# Side-chain swaps in a minibinder against a single-stranded DNA-binding protein

An exposed β-sheet poses a mixed chemical problem. Its hydrophobic side chains lie among charged groups and open backbone edges, so a binder must cover the former while replacing the hydrogen bonds that water made with the latter. The site considered here, on a single-stranded DNA-binding protein from Actinokineospora, offered such a surface to a 65-residue helical minibinder.

Target sequence: MYETTVTLVGKVVGEIAKRRYENDTRLTRFRLMSKERRYDPEADKWVDGHTMFVSVNCWRRLGENVAVSLSRGDYVVVTGRLYHREYESENQQRLSVELDAVSVGPDLSRCATTITSRLFDDQPLAAA

Starting binder: GITEEGIDQLFPPEEKRQVIEAFRKDGEKAAREIIRKYYAELDVNDPQERRVFEEIIEVLKRMAQ

All structures and changes in binding were computed by structure prediction, and none was measured in the laboratory.

Initially, the binder's first helix lay against target Phe53 and Arg94. The loop after its third helix crossed target Val13 and Arg72, and its fourth helix covered target Met33 and Lys35. Each mutant was built on the running best, at first the starting binder, and compared with it.

## Met9, Val35 and Pro40

With methionine in place of Gln9, valine in place of Ile35 and proline in place of Ala40, the mutant looked like a worse binder in the prediction. Gln9, in the first helix, had hydrogen-bonded to target Ser55, Ser96 and the Val97 backbone. Methionine packed on target Phe53 and Val54 but lacked the amide for those bonds, a loss that may have gone uncompensated here. Val35, in the third helix, made no steady contact, and the loop's Pro40 only brushed target Arg72.

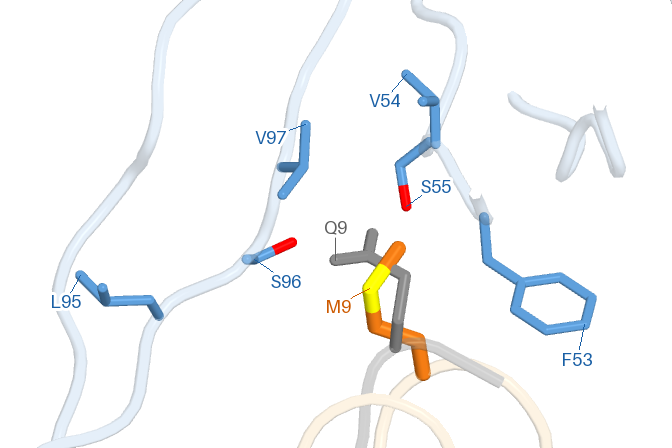
Methionine (orange) in place of Gln9 (gray), with target residues including Phe53, Ser55 and Ser96 in blue. Dashes in these pictures mark polar contacts in a single prediction; only those that persist from model to model count as bonds in the text.

## Phe10, Lys41 and Arg48

Phenylalanine in place of Leu10, lysine in place of Glu41 and arginine in place of Gln48 appeared highly detrimental to predicted binding. No reliable docking emerged. Leu10 had packed on target Phe53, and Gln48, in the fourth helix, had hydrogen-bonded to target Arg37 and Asp48. The loop's Glu41 had paired with target Arg72 near Lys11, so reversing its charge plausibly introduced repulsion.

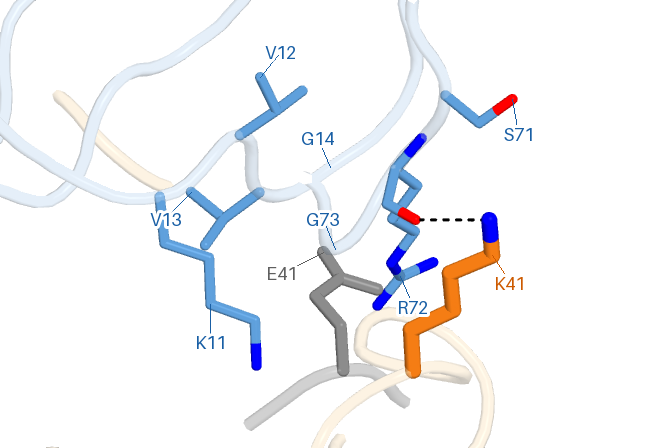
Lysine in place of Glu41, near target Lys11, Val13 and Arg72.

## Asn9, Trp10 and Leu39

Once asparagine stood in place of Gln9, tryptophan in place of Leu10 and leucine in place of Tyr39, the binder was predicted to be weaker. It shifted: Asn9 moved to target Glu15 and Arg31, the bulky Trp10 reached target Val13 and Gly14, and binder Asp8 lost its salt bridge to target Arg94. In the loop, Leu39 gave up the tyrosine's packing and its hydrogen bond to target Arg31.

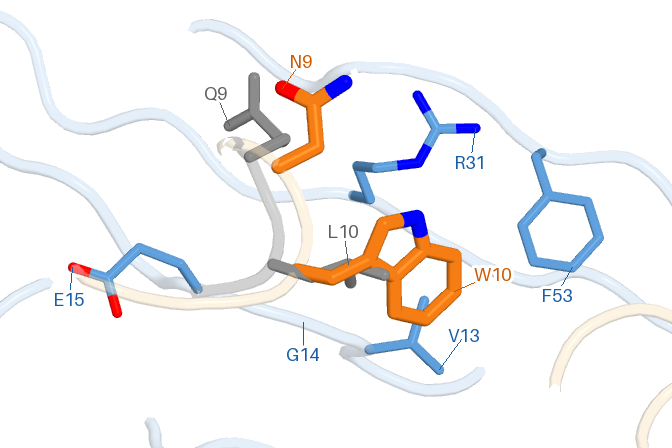
Asparagine in place of Gln9 and tryptophan in place of Leu10, with the old binder overlaid on the new pose, near target Val13, Arg31 and Phe53.

## Phe9, Gly41 and Val48

The model suggested that phenylalanine in place of Gln9, glycine in place of Glu41 and valine in place of Gln48 greatly hindered recognition. The binder's position became uncertain. Each swap removed a hydrogen-bonding side chain from a different part of the interface, and glycine also abolished the salt bridge to target Arg72.

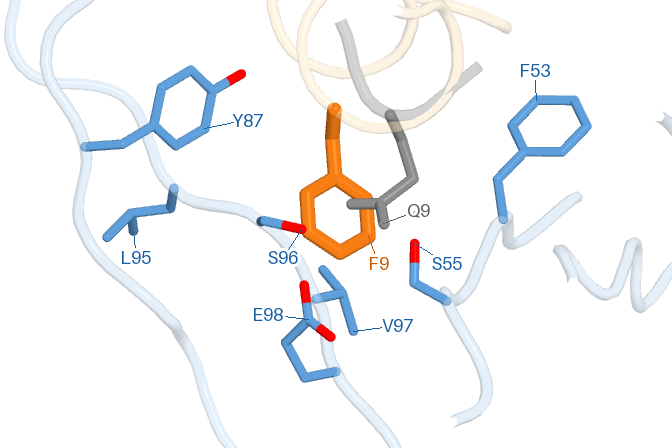
Phenylalanine in place of Gln9, overlaid on the earlier pose, near target Phe53, Ser55 and Ser96.

## Phe9, Ala41 and Val48

The mutant with phenylalanine in place of Gln9, alanine in place of Glu41 and valine in place of Gln48 was dropped, being predicted to bind far worse. Again there was no dependable pose. Alanine restrains a loop more than glycine does, so extra flexibility alone was unlikely to explain the previous result.

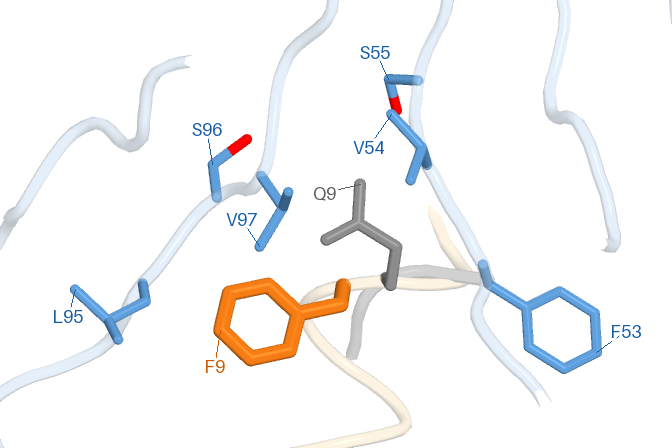
Phenylalanine in place of Gln9, near target Phe53, Val54 and Val97.

## His4, Gln41 and Ala49

The binder was altered by histidine in place of Glu4, glutamine in place of Glu41 and alanine in place of Glu49, and its predicted grip loosened greatly. Position 4 made no steady contact either way. Gln41 preserved the glutamate's packing and its hydrogen bond to the target's Gly14 backbone, but lost the Arg72 salt bridge. In the fourth helix, Ala49 gave up a salt bridge to target Lys11 and a hydrogen bond to Tyr75. The result suggested that this basic patch needed negative charge as well as fit.

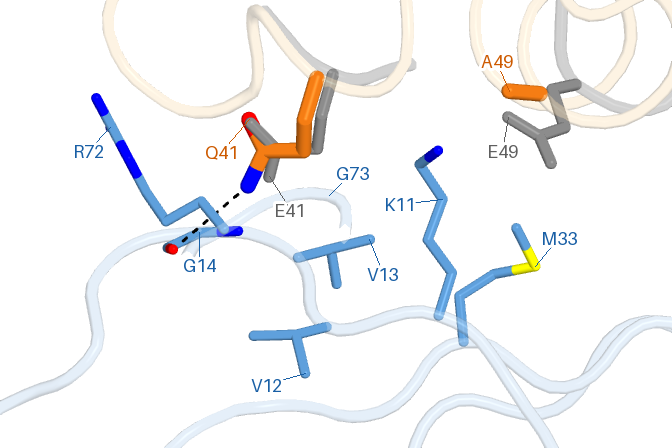
Glutamine in place of Glu41 and alanine in place of Glu49, near target Lys11, Met33 and Arg72.

## Val35, Leu38 and Pro40

With valine in place of Ile35, leucine in place of Tyr38 and proline in place of Ala40, the mutant looked like a better binder in the prediction. Leu38, in the third helix, kept the tyrosine's backbone hydrogen bond to target Arg72, while Val35 and Pro40 contributed little contact. Elsewhere, binder Leu10 reached target Val13 and binder Val52 reached target Thr51, although Tyr39 lost its bond to target Arg31. The swaps may have reseated the binder indirectly, but the contacts gave no clear explanation. All three were carried forward in the new running best.

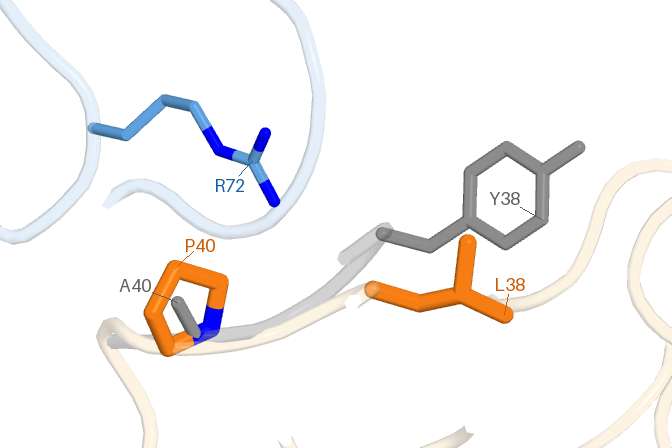
Leucine in place of Tyr38 and proline in place of Ala40, beside target Arg72.

## Met9, Ser12 and Trp36

Methionine in place of Gln9, serine in place of Pro12 and tryptophan in place of Arg36 appeared detrimental to predicted binding. Met9 again packed on target Phe53 and Val54 without the glutamine's hydrogen bonds. Ser12, in the loop after the first helix, lost a glancing contact with target Arg31. Position 36 made no steady contact, so any effect of tryptophan was presumably indirect.

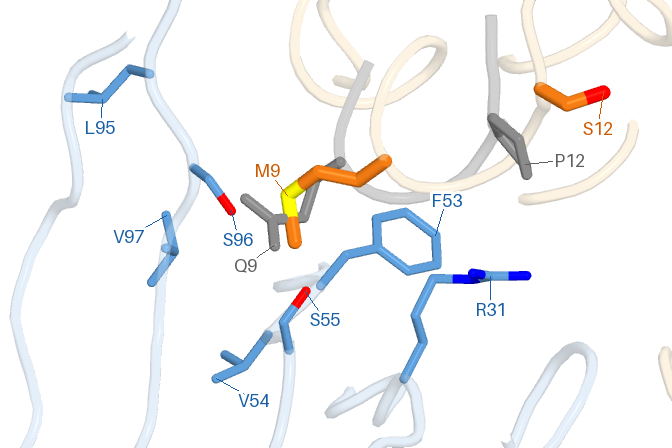
Methionine in place of Gln9 and serine in place of Pro12, near target Arg31, Phe53 and Val54.

## Trp9, Trp48 and Ile49

Once tryptophan stood in place of both Gln9 and Gln48, with isoleucine in place of Glu49, the binder was expected to be weaker. Trp9 packed on target Arg31, Phe53 and Val54, and Trp48 moved onto target Met33, Ser34 and Lys35. This packing apparently did not repay the lost polar bonds, including those from Glu49 to target Lys11 and Tyr75.

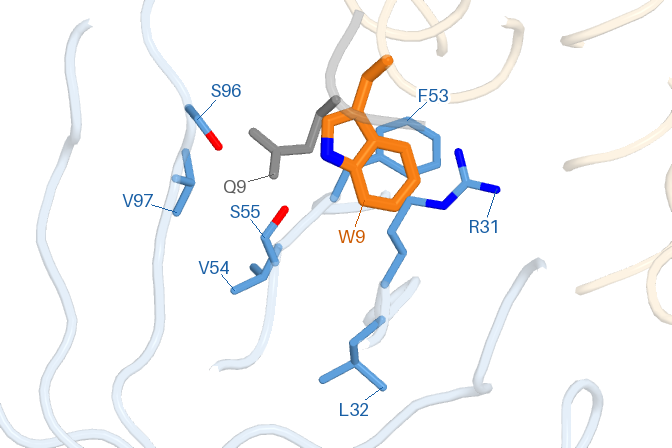
Tryptophan in place of Gln9, near target Arg31, Phe53 and Val54.

## Ser12, Gly41 and Leu48

The model suggested that serine in place of Pro12, glycine in place of Glu41 and leucine in place of Gln48 severely hindered recognition. Ser12 still grazed target Arg31, and Leu48 kept target Arg37 but left Asp48. Gly41 made backbone hydrogen bonds to target Lys11 and Val13, which apparently could not replace the glutamate's packing and salt bridge.

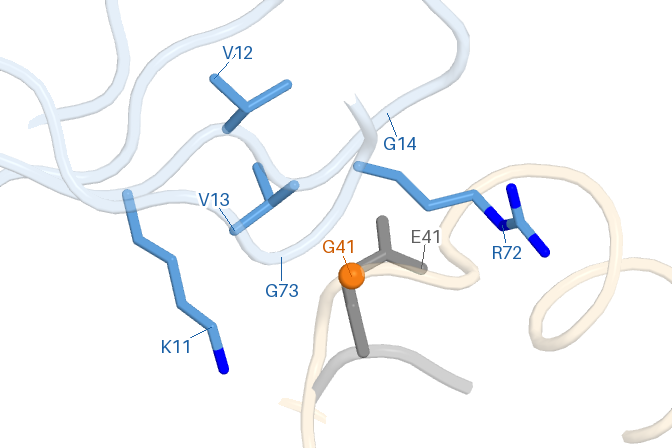
Glycine in place of Glu41, near target Lys11, Val13 and Arg72.

## Phe2, Asn8 and Trp11

The mutant with phenylalanine in place of Ile2, asparagine in place of Asp8 and tryptophan in place of Phe11 was discarded, with far worse predicted binding. It found no convincing placement. Ile2, near the amino terminus, had packed on target Thr51 and Phe53, while Phe11 had scarcely reached the target. Larger rings may have disturbed the first helix just as Asn8 removed its charge pairing with target Arg94.

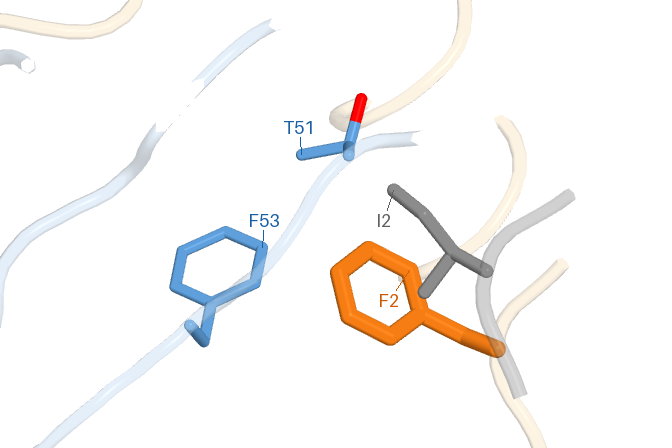
Phenylalanine in place of Ile2, near target Thr51 and Phe53.

## Leu2, Asp38 and Glu48

The binder was altered by leucine in place of Ile2, aspartate in place of Leu38 and glutamate in place of Gln48, and its modelled grip loosened. Leu2 kept target Phe53 but lost Thr51. Asp38 retained the backbone bond to target Arg72 without forming a salt bridge. Glu48 brought a negative charge close to the target's Asp48, a likely source of repulsion.

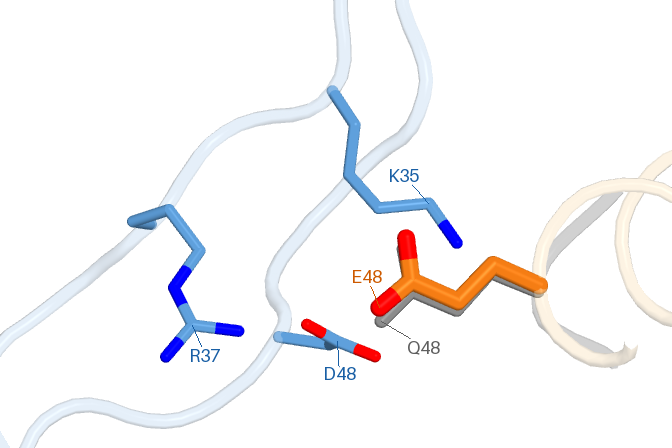
Glutamate in place of Gln48, near target Lys35, Arg37 and Asp48.

## Gln6, Arg48 and Met56

With glutamine in place of Gly6, arginine in place of Gln48 and methionine in place of Ile56, the mutant looked like a much worse binder in the prediction. Arg48 did form a salt bridge with target Asp48, while Met56, also in the fourth helix, lost a faint contact with target Phe53. Gln6 hardly engaged the target, and nearby Gln9 lost its hold on target Phe53, Ser55 and Val97. Disruption of the first helix may have outweighed the new ion pair.

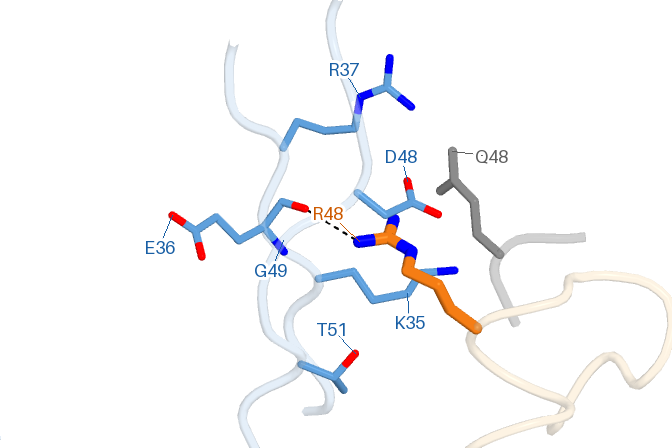
Arginine in place of Gln48, near target Lys35, Arg37 and Asp48.

## Val2, Trp10 and Ala11

Valine in place of Ile2, tryptophan in place of Leu10 and alanine in place of Phe11 appeared very damaging to predicted binding. Val2 held only target Phe53, and Ala11 made no steady contact. Leu10 had packed on target Val13 and Phe53, but Trp10 merely skimmed Ala17. As with the earlier Trp10 mutant, the binder shifted and lost the salt bridge from Asp8 to target Arg94, suggesting that the indole fitted poorly.

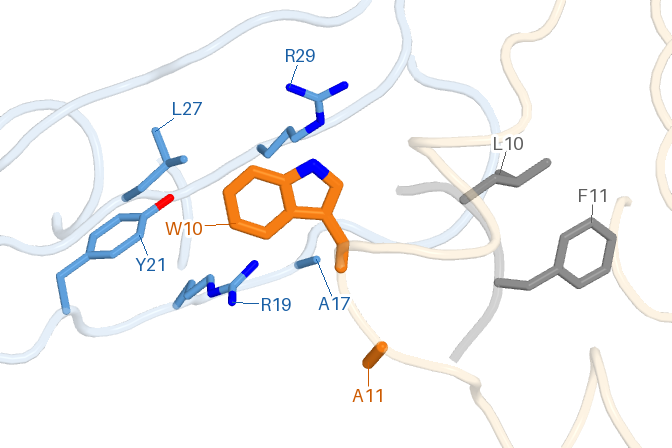
Tryptophan in place of Leu10 and alanine in place of Phe11, with the old binder overlaid on the new pose, near target Ala17, Arg19 and Tyr21.

## Met9, Val12 and Ala41

Once methionine stood in place of Gln9, valine in place of Pro12 and alanine in place of Glu41, the binder was predicted to be far weaker. No trustworthy complex emerged. Earlier Met9 mutants had still docked and Pro12 had made little contact, so losing the glutamate beside target Arg72 was the likeliest cause.

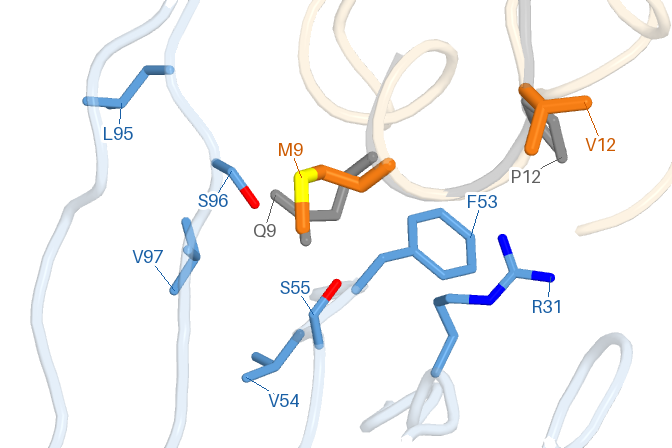
Methionine in place of Gln9 and valine in place of Pro12, overlaid on the earlier pose, near target Arg31 and Phe53.

## Thr6, Met9 and Ser12

The model suggested that threonine in place of Gly6, methionine in place of Gln9 and serine in place of Pro12 enhanced recognition. Thr6 packed on target Phe53, which glycine had hardly touched, and Met9 traded the glutamine's hydrogen bonds for packing on target Arg31, alongside Phe53 and Val54. Ser12 made no steady contact. Binder Glu4 gained a salt bridge to target Arg94, and binder Asp8 a hydrogen bond to target Tyr87.

Met9 and Ser12 had fared worse alongside Trp36, so threonine may have completed a cluster around target Phe53, though the absence of Trp36 could also have mattered. All three swaps entered the new running best.

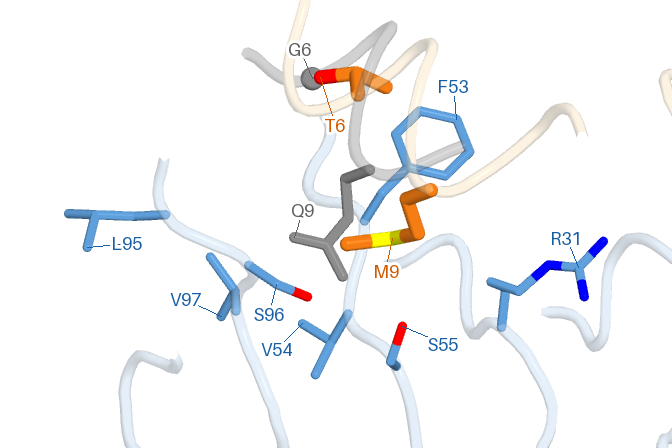
Methionine in place of Gln9 and threonine in place of Gly6, near target Arg31, Phe53 and Val54.

## Val5, Gly10 and Trp49

The mutant with valine in place of Glu5, glycine in place of Leu10 and tryptophan in place of Glu49 was rejected, being expected to bind far worse. Gly10 gave up the leucine's packing, and the first helix, carrying Val5, slid toward target Gln93 and Leu95, taking Thr6 off target Phe53. Trp49 packed on target Lys11, Met33 and Tyr75, but forfeited the salt bridges to Lys11 and Lys35. Both losses probably contributed.

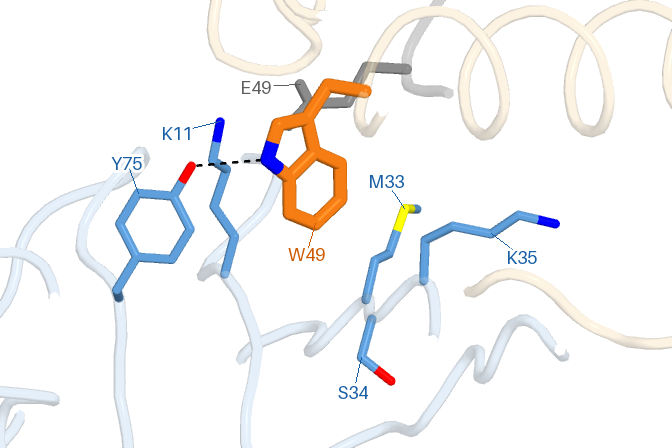
Tryptophan in place of Glu49, near target Lys11, Met33, Lys35 and Tyr75.

## Asn8, Gln38 and Asp48

The binder was altered by asparagine in place of Asp8, glutamine in place of Leu38 and aspartate in place of Gln48, and its computed grip loosened. Asn8 only hydrogen-bonded to target Arg94, and Glu4 lost its salt bridge there too. Gln38 kept the backbone bond to target Arg72. The new aspartate paired with target Lys35, but faced the target's Asp48 and lost the glutamine's bonds to target Gly49 and Thr51. A neutral amide seemed better suited to these mixed charges.

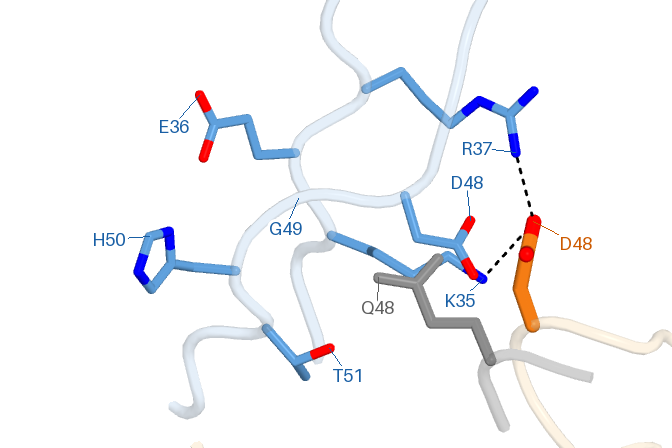
Aspartate in place of Gln48, near target Lys35, Asp48 and Thr51.

## What the target asked of a binder

The best design overall carried Thr6, Met9, Ser12, Val35, Leu38 and Pro40. It was predicted to bind far better than the starting binder, with a confidently modelled interface.

Final binder: GITEETIDMLFSPEEKRQVIEAFRKDGEKAAREIVRKLYPELDVNDPQERRVFEEIIEVLKRMAQ

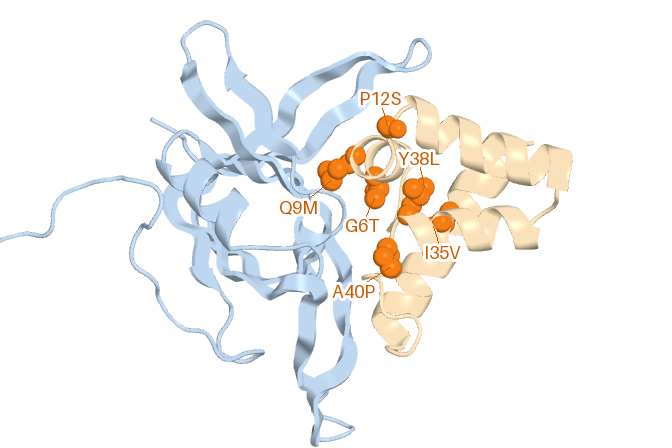
The final complex, with the target in pale blue, the binder in pale orange and the side chains that differ from the start as orange spheres.

Because swaps came in groups, preferences at single positions remained inferences. Around target Phe53, the predictions favored moderately sized packing side chains: binder Ile2, Thr6, Met9, Leu10 and Val52. Met9 appeared in an improved design only together with Thr6, and every mutant with a new aromatic ring at position 2, 9 or 10 fared worse.

Around that center, they favored acids facing the target's basic residues: Glu41 at Arg72, Glu49 at Lys11 and Lys35, and Glu4 and Asp8 at Arg94. Every mutant lacking Glu41 fared far worse. Binder position 48 was best left as glutamine, while position 38 bonded through its backbone and did well as leucine. The predictions argued against neutralizing the interface acids, placing an acid beside target Asp48, or trading salt bridges for bulk.